# A nanobody against UPF0311 protein J4H85_10200

An arginine on a strand of the target hydrogen-bonds to two consecutive residues in the starting nanobody's third binding loop, CDR3. Around it, strands, proline-bearing loops and a helix form the site. The target is UPF0311 protein J4H85_10200 from Micrococcales.

Target sequence: MPKDPPRPEPPEPPELRFFARLTIRVDAPVETGTIGSERHRIIHITGGTVEGPRIRGEILPAGADFQVIRSETATDLLAKYAIRTEDDEVLIVENVGVRTASPADVERIAAGLPVPPERVYFRCVPRLIGSGAWSWVEDRVFVGAGQRFPDRVQVDVFEVA

Starting nanobody: EVQLVESGGGLVQPGGSLRLSCAASGGTISSYSIGWFRQAPGKEREFVAAISWKKKLIAYADSVKGRFTISADNSKNTAYLQMNSLKPEDTAVYYCAKAREGQVTDWGQGTLVTVSS

Co-folded model of the target and the binder:
Amino acid sequence: MPKDPPRPEPPEPPELRFFARLTIRVDAPVETGTIGSERHRIIHITGGTVEGPRIRGEILPAGADFQVIRSETATDLLAKYAIRTEDDEVLIVENVGVRTASPADVERIAAGLPVPPERVYFRCVPRLIGSGAWSWVEDRVFVGAGQRFPDRVQVDVFEVA
Amino acid sequence: EVQLVESGGGLVQPGGSLRLSCAASGGTISSYSIGWFRQAPGKEREFVAAISWKKKLIAYADSVKGRFTISADNSKNTAYLQMNSLKPEDTAVYYCAKAREGQVTDWGQGTLVTVSS
């Protein structure tokens, strides 16, 4: 029997194009406790800004992040909110993500202290649904890199070309 | 529900020192994380320092490490920021902030610090 062939070389990754920085203001979490087998909490979104090469706007104060505290190191994120652009169009954001860090760094985050971004894995897949001139965003895949600050959540959103 | 009142700002020469105070009411300072942010004109508000009494954690922004010291006095329900070796780049409005569960929930009104010759 011939030996297995070598594994193929990885292809080049798709290109990422910067779309926007979301700066998301939030309230303290609302604890719902353990529901089913997992600890949940809800974080209200109170506003924010959107800044990118082709988009400027504000985040409407009507959304929330539904979090599942999966372990000492991992939090699952499910957020829904809306953006109003400066030209008065609307984008709906449905964002699924994960945030992982060492137990010590999770504790620092919970204490309202900053943690260097290289020690926190915070990645997400925002789905965008836009009105008017923004209707094209629904036909694209976006990814995001998040950073949790004590006073805000920042998500850099990239279009997968 | 929690009020934060900053004091101690003013005009100081480069190399000088100031001590900022943040008096908290409506809660026990040791139950929260409390800290300082600053905002210079035309710039975004940035983190300076914070202390979590309950978790025994202290953090500083890189730009102030070694020059600024945060502390708290539970008997006076007050946090302090000792600012030494001040530079013109430290000119800003300094805000006291309270955080719960990792998120700032309350801000003070701010106190102006100006570092100028």
């Amino acid at each position: 029997m011939p030996k297995d062939p070598p594994r193929p070389e990885p292809p080049e990754p798709p290109e990422l194009r910067f779309f926007a920085r979301l700066t998301i203001r939030v309230d303290a979490p609302v604890e719902t406790g353990t529901i089913g087998s997992e600890r949940h909490r809800i974080i209200h979104i109170t506003g924010g800004t959107v800044e990118g090469p082709r988009i400027r706007g504000e985040i409407l104060p009507a959304g929330a992040d539904f979090q599942v505290i999966r372990s000492e190191t991992a939090t699952d994120l499910l957020a829904k909110y809306a953006i109003r652009t400066e030209d008065d169009e609307v984008l709906i954001v449905e964002n699924v993500g994960v945030r992982t860090a060492s137990p010590a760094d999770v504790e620092r985050i919970a204490a309202g202290l900053p943690v260097p971004p290289e020690r926190v894995y915070f990645r997400c897949v925002p789905r965008l649904i836009g009105s008017g001139a923004w209707s094209w965003v629904e036909d694209r895949v976006f990814v995001g890199a998040g950073q949790r600050f004590p006073d805000r959540v920042q998500v850099d959103v990239f279009e997968v070309a | 529900e929690v009020q934060l009142v900053e004091s101690g700002g003013g005009l100081v020469q480069p190399g000088g020192s100031l001590r900022l105070s943040c008096a908290a009411s409506g809660g026990t300072i040791s139950s929260y994380s409390i800290g300082w942010f600053r905002q210079a004109p035309g710039k975004e508000r940035e983190f300076v320092a914070a202390i979590s009494w309950k978790k025994k954690l202290i953090a500083y922004a890189d730009s102030v490490k070694g020059r600024f010291t945060i502390s708290a006095d539970n008997s006076k329900n007050t946090a302090y920021l000792q600012m030494n070796s001040l530079k013109p780049e430290d000119t800003a409005v300094y805000y006291c902030a309270k955080a719960r569960e990792g998120q700032v929930t309350d801000w003070g009104q701010g106190t102006l610090v100006t570092v100028s010759s």

All structures and binding effects here are computed, not measured. Numbering runs sequentially along each chain, without an antibody scheme, making that arginine R148. Mutations always belong to the binder, and each design is compared with the baseline, the best design so far.

## The target's helix and adjoining loop

Design 1 changes S to N at position 33 and A to P at 59. The predicted effect on binding is a large reduction. In the baseline, S33 hydrogen-bonds to the backbone of target A111, and A59 rests against target L113 and P114. The variant cannot be placed reliably, so damage to these contacts is only an inference.

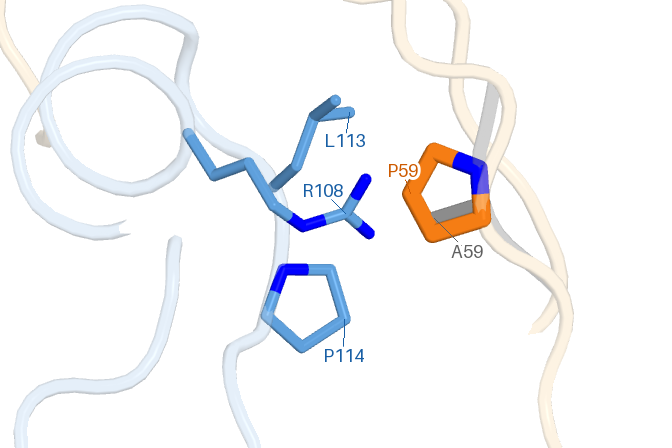
A to P at 59, overlaid on the earlier pose, with the old side chain gray, the new one orange and target R108, L113 and P114 blue. Dashes in these pictures mark polar contacts in a single prediction; only those that persist from model to model count as bonds in the text.

## CDR3 and its neighbors

Design 2 changes R to V at 100, G to Q at 102 and Q to M at 103. Predicted affinity decreases. Baseline G102 hydrogen-bonds through its backbone to target A110 and R148, while Q103 bonds to R148 and the backbones of target V26 and P150. Methionine lacks glutamine's amide, a possible cost, though the new pose is uncertain.

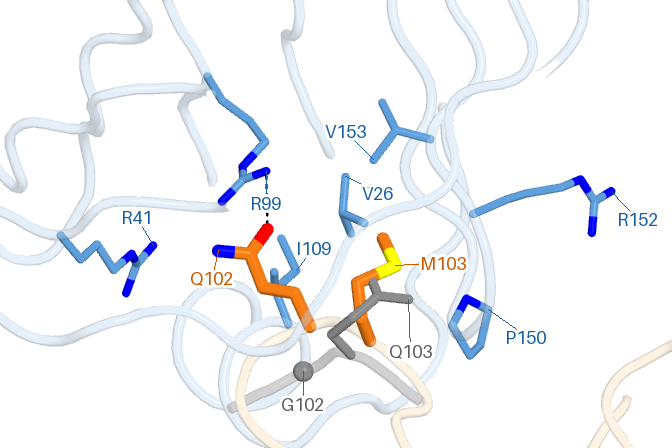
Q to M at 103 and G to Q at 102, near target V26, R41 and P150.

When design 3 introduces A to L at 50, I to S at 51 and G to S at 102, modelled binding weakens. Binder A50 and I51 only graze target L113. No dependable pose emerges, but serine might support the fold less well than isoleucine, or bend less freely than glycine.

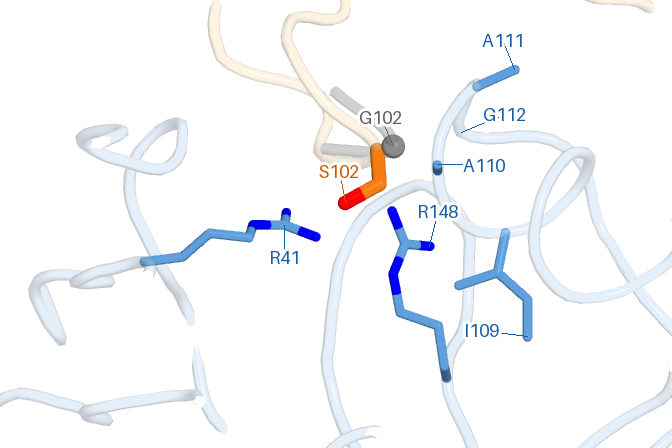
G to S at 102, near target A110 and R148.

Design 4, with S to M at 33, A to N at 99 and Q to Y at 103, gives essentially no change in predicted affinity. M33 trades a hydrogen bond for packing against target A111 and L113, and N99 makes only light contact. Y103 replaces glutamine's bonds with one to target Q67 and broader packing. Binder E101 gains salt bridges to target R39 and R41, but binder F37, K55 and L57 each lose a contact. Gains and losses may cancel, and the baseline stays.

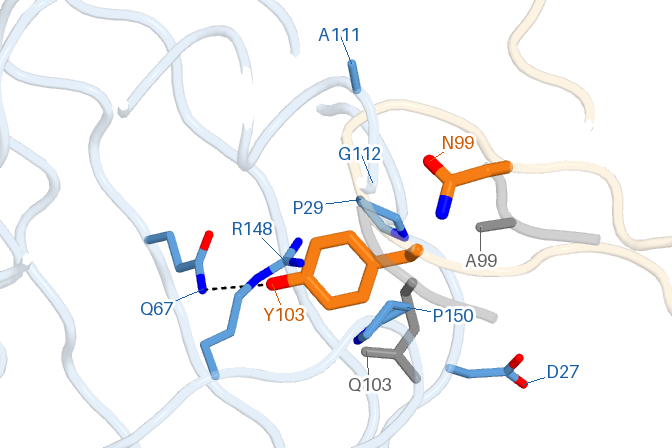
Q to Y at 103 and A to N at 99, near target Q67, G112 and R148.

Design 5 changes A to V at 50, R to L at 100 and G to P at 102. The computed effect is a large reduction in binding. Baseline R100 lies against target A28, and G102 bonds through its backbone. Proline restricts that backbone and removes its amide hydrogen, a plausible problem that no trustworthy pose confirms.

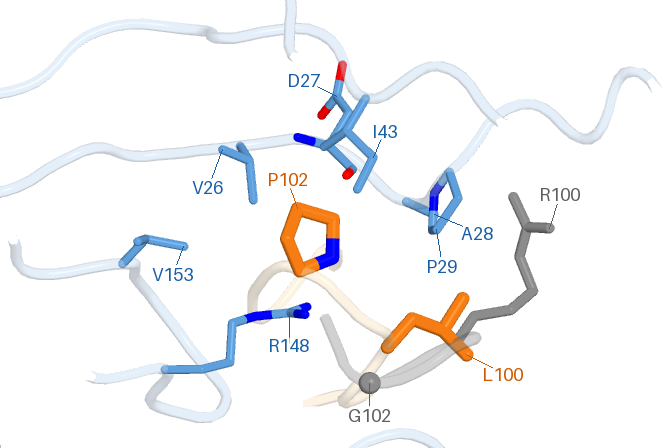
G to P at 102 and R to L at 100, overlaid on the earlier pose near target A28 and R148.

Design 6 changes A to L at 99, R to S at 100 and G to F at 102. Predicted affinity increases greatly, making this the baseline. The pose shifts, and F102 exchanges glycine's hydrogen bonds for packing against target V26, R41 and I43. L99 now presses on target G112, while S100 gives up packing with target A28. Covering nonpolar surface with an aromatic ring probably helps, as may removing an arginine near a positive patch, but no mutation is isolated.

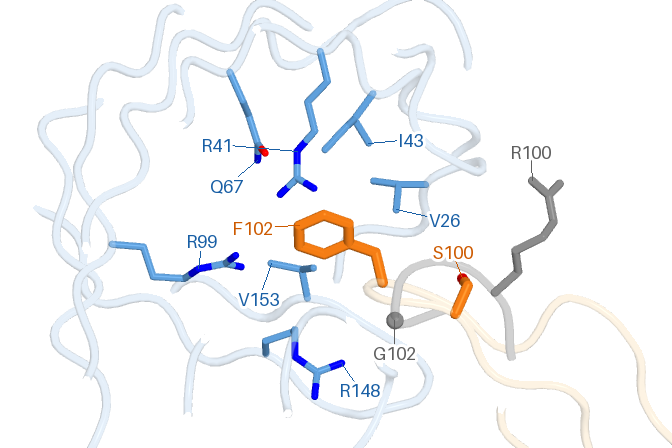
G to F at 102 and R to S at 100, with the old binder overlaid on the new pose near target V26, R41 and I43.

## Across the three binding loops

When design 7 introduces I to V at 34 and S to N at 52, modelled binding improves, and both carry forward. Position 34 has no stable target contact before or after. Serine at 52 brushes target A111 and L113, asparagine only A111, and binder K55 stops packing against target E107. These contacts do not explain the gain.

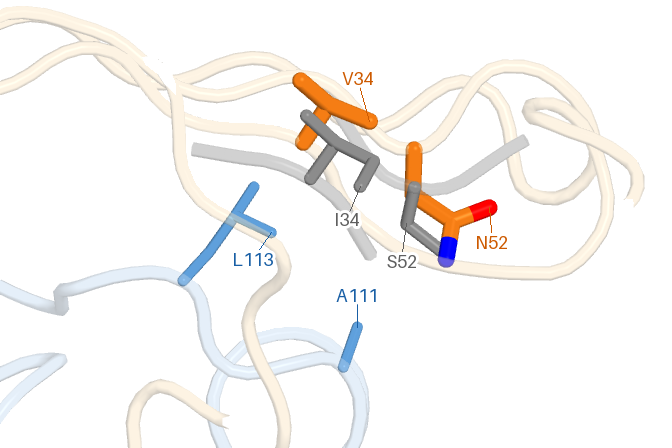
S to N at 52 and I to V at 34, with target A111 and L113.

Design 8, with S to T at 33, I to F at 58 and F to L at 102, leaves predicted affinity about level and is not kept. T33 preserves the bond to target A111 and adds packing with L113, while the F58 backbone bonds to target R108. L102 retains target V26, P29 and I43 but loses R41, and binder F37, A50 and L99 also lose contacts. Leucine may be adequate, or its companions may compensate.

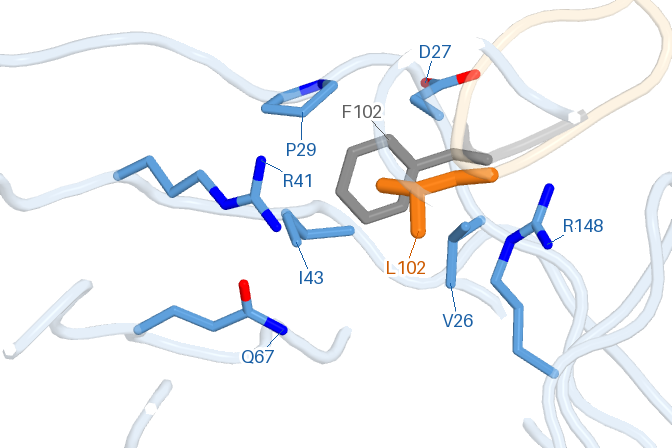
F to L at 102, near target V26, P29, R41 and I43.

Design 9 changes A to L at 59, L to N at 99 and F to W at 102. The expected effect on binding is a large reduction. All three original residues pack against the target. Extra bulk at 59 or 102, or polarity at 99, could spoil that fit, but the pose is unresolved.

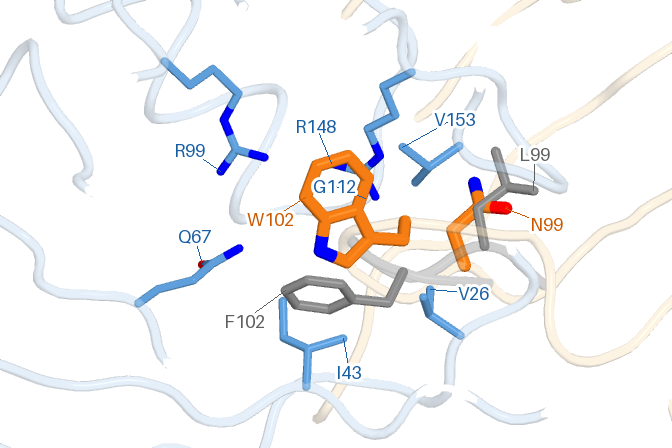
F to W at 102 and L to N at 99, near target V26, I43 and G112.

Design 10 changes T to S at 28, Y to F at 32 and Q to G at 103. Predicted affinity increases, giving a new baseline. Binder positions 28 and 32 make no lasting target contact either way. Q103 by now only skims the target, as does G103 near target P150 and D151. Glycine may relax the loop, but the contacts offer no clear explanation.

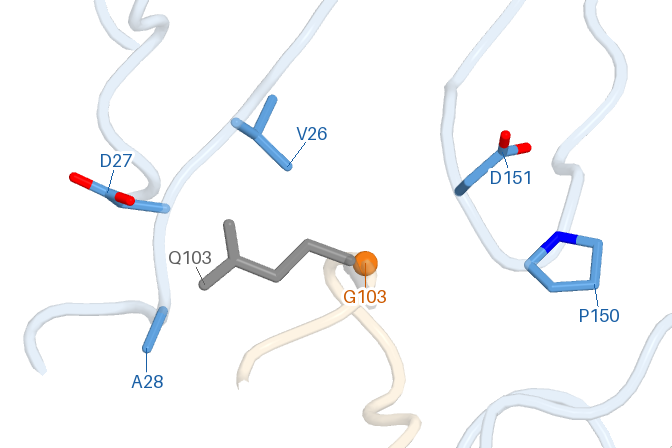
Q to G at 103, near target D27, P150 and D151.

## The target's arginines and nearby nonpolar patch

When design 11 introduces K to R at 55, S to T at 100 and E to D at 101, modelled binding weakens sharply. Positions 55 and 100 remain marginal contacts. Baseline E101 forms salt bridges with target R41 and R99, whereas D101 bridges only to R41 and loses target I109. Binder F102 also loses target R41 and I43. Aspartate, one carbon shorter, seems to lack the reach.

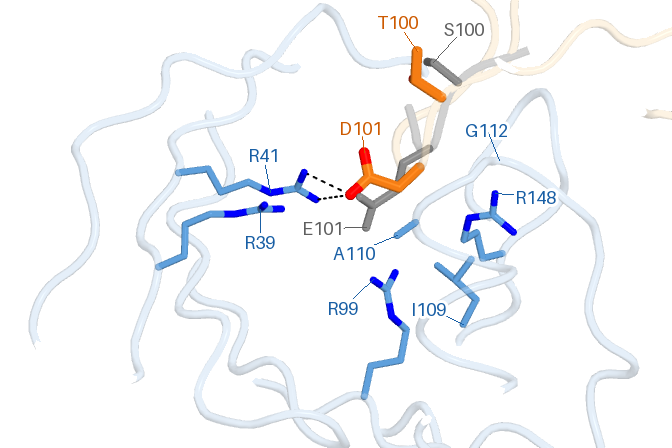
E to D at 101 and S to T at 100, near target R41, R99 and I109.

Design 12, with L to V at 99, E to Q at 101 and G to K at 103, shows a large loss in predicted affinity. Q101 preserves glutamate's packing and backbone bond but neither salt bridge. V99 still meets target G112, and K103 gains a salt bridge to target D27. Together with design 11, this suggests that position 101 needs both charge and length.

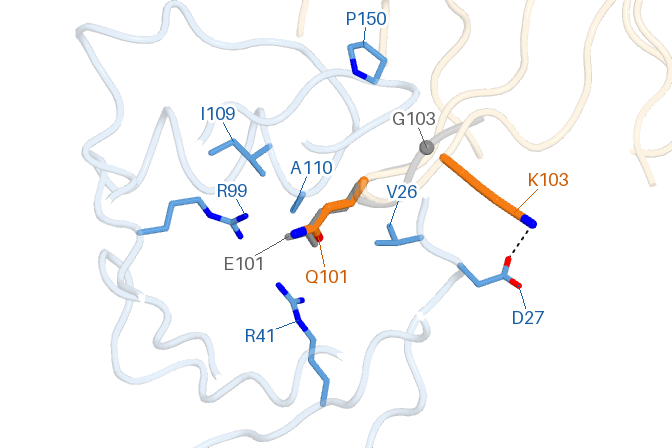
E to Q at 101 and G to K at 103, near target D27, R41 and R99.

Design 13 changes A to V at 59 and F to D at 102. The computed effect on binding is a large reduction. V59 keeps alanine's partners. D102 leaves the patch of target V26, A28, P29, R41 and I43 to form salt bridges with target R99 and R148. New charge pairs apparently cannot replace the ring's packing, perhaps because burying charge means shedding water.

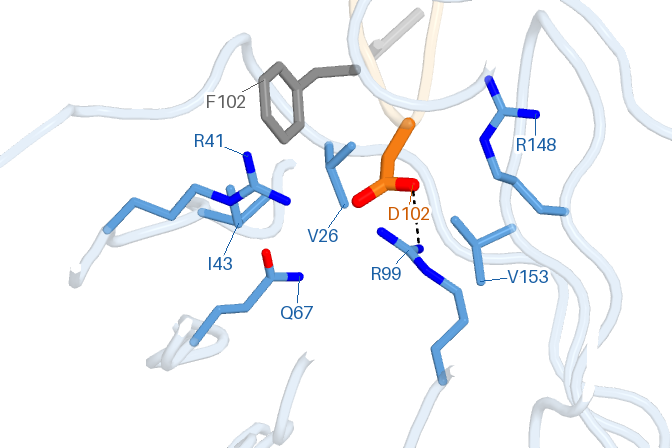
F to D at 102, near target V26, I43, R99 and R148.

Design 14 changes L to H at 57 and F to L at 102. Predicted affinity decreases steeply. H57 keeps target R108 and adds L113, which binder A50 loses. L102 gives up target A28 and R41. Since leucine is tolerated in design 8, the cost may come from histidine or from leucine's different surroundings.

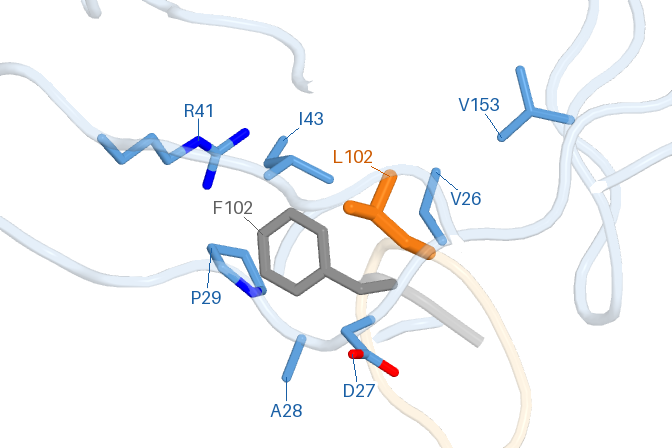
F to L at 102, near target V26, A28, R41 and I43.

## Both flanks of the site

When design 15 introduces S to P at 33, S to K at 100 and F to R at 102, modelled binding is greatly weakened. No reliable pose results. Proline removes the hydroxyl available to target A111, and two added positive charges may be repelled by the target's arginines.

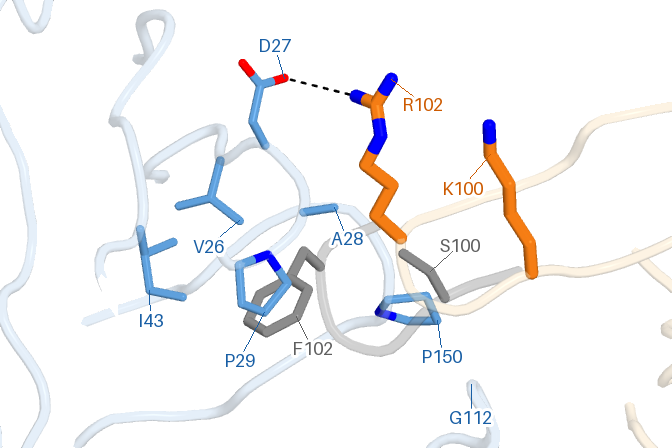
F to R at 102 and S to K at 100, near target V26, I43 and G112.

Design 16, with L to V at 57 and A to L at 59, brings a large loss in expected affinity. Baseline L57 leans on target R108, and A59 on target L113 and P114. The new arrangement is uncertain, but every replacement at 59 accompanies a large loss, suggesting limited room, although none is tested alone.

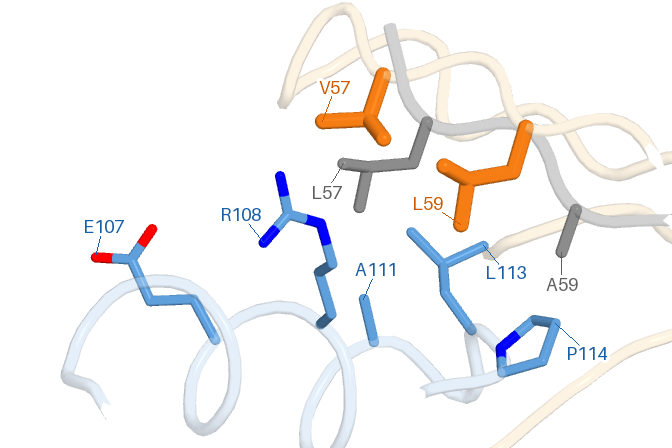
A to L at 59 and L to V at 57, near target R108, L113 and P114.

Design 17 changes E to L at 101, F to L at 102 and G to M at 103. The predicted effect on binding is a large reduction. L101 loses the salt bridges and occupies part of phenylalanine's patch, while L102 moves to target R148 and V153. M103 adds packing with target V26 and D27 and a backbone bond to P150, apparently too little to compensate.

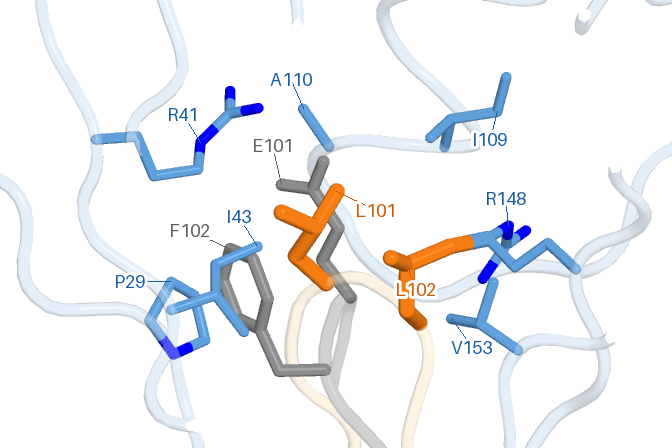
E to L at 101 and F to L at 102, near target R41, I43, R148 and V153.

## The whole interface

The best design overall is design 10, which also carries the mutations of designs 6 and 7. It has a confidently modelled interface and is predicted to bind far better than the start.

Final sequence: EVQLVESGGGLVQPGGSLRLSCAASGGSISSFSVGWFRQAPGKEREFVAAINWKKKLIAYADSVKGRFTISADNSKNTAYLQMNSLKPEDTAVYYCAKLSEFGVTDWGQGTLVTVSS

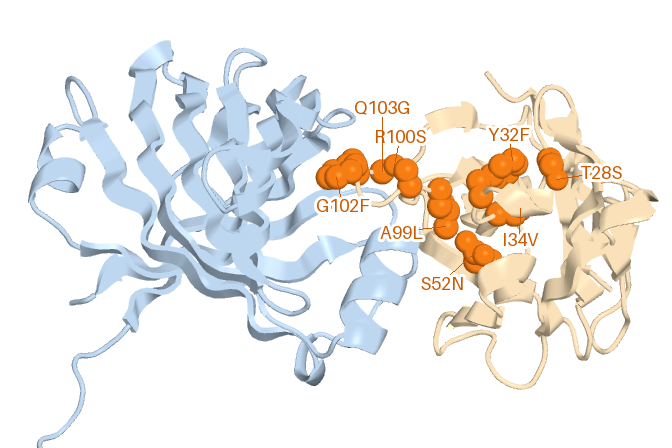
The final complex, with the target pale blue, the binder pale orange and side chains that differ from the start as orange spheres.

The predictions favor a long acidic side chain, glutamate, at binder position 101 to reach target R41 and R99, and phenylalanine at 102 to cover the patch around target V26 and I43. Leucine at 99 and glycine at 103 accompany them. Along the target's helix and adjoining loop, they favor a small hydroxyl residue at binder position 33, leucine at 57 and alanine at 50 and 59. Binder F37, F47 and V104 complete the packing around target P114, P150 and D151.

Because the mutations come in groups, these preferences remain inferences. The predictions argue against shortening or neutralizing 101, placing charge at 102, and putting proline or extra bulk at 59.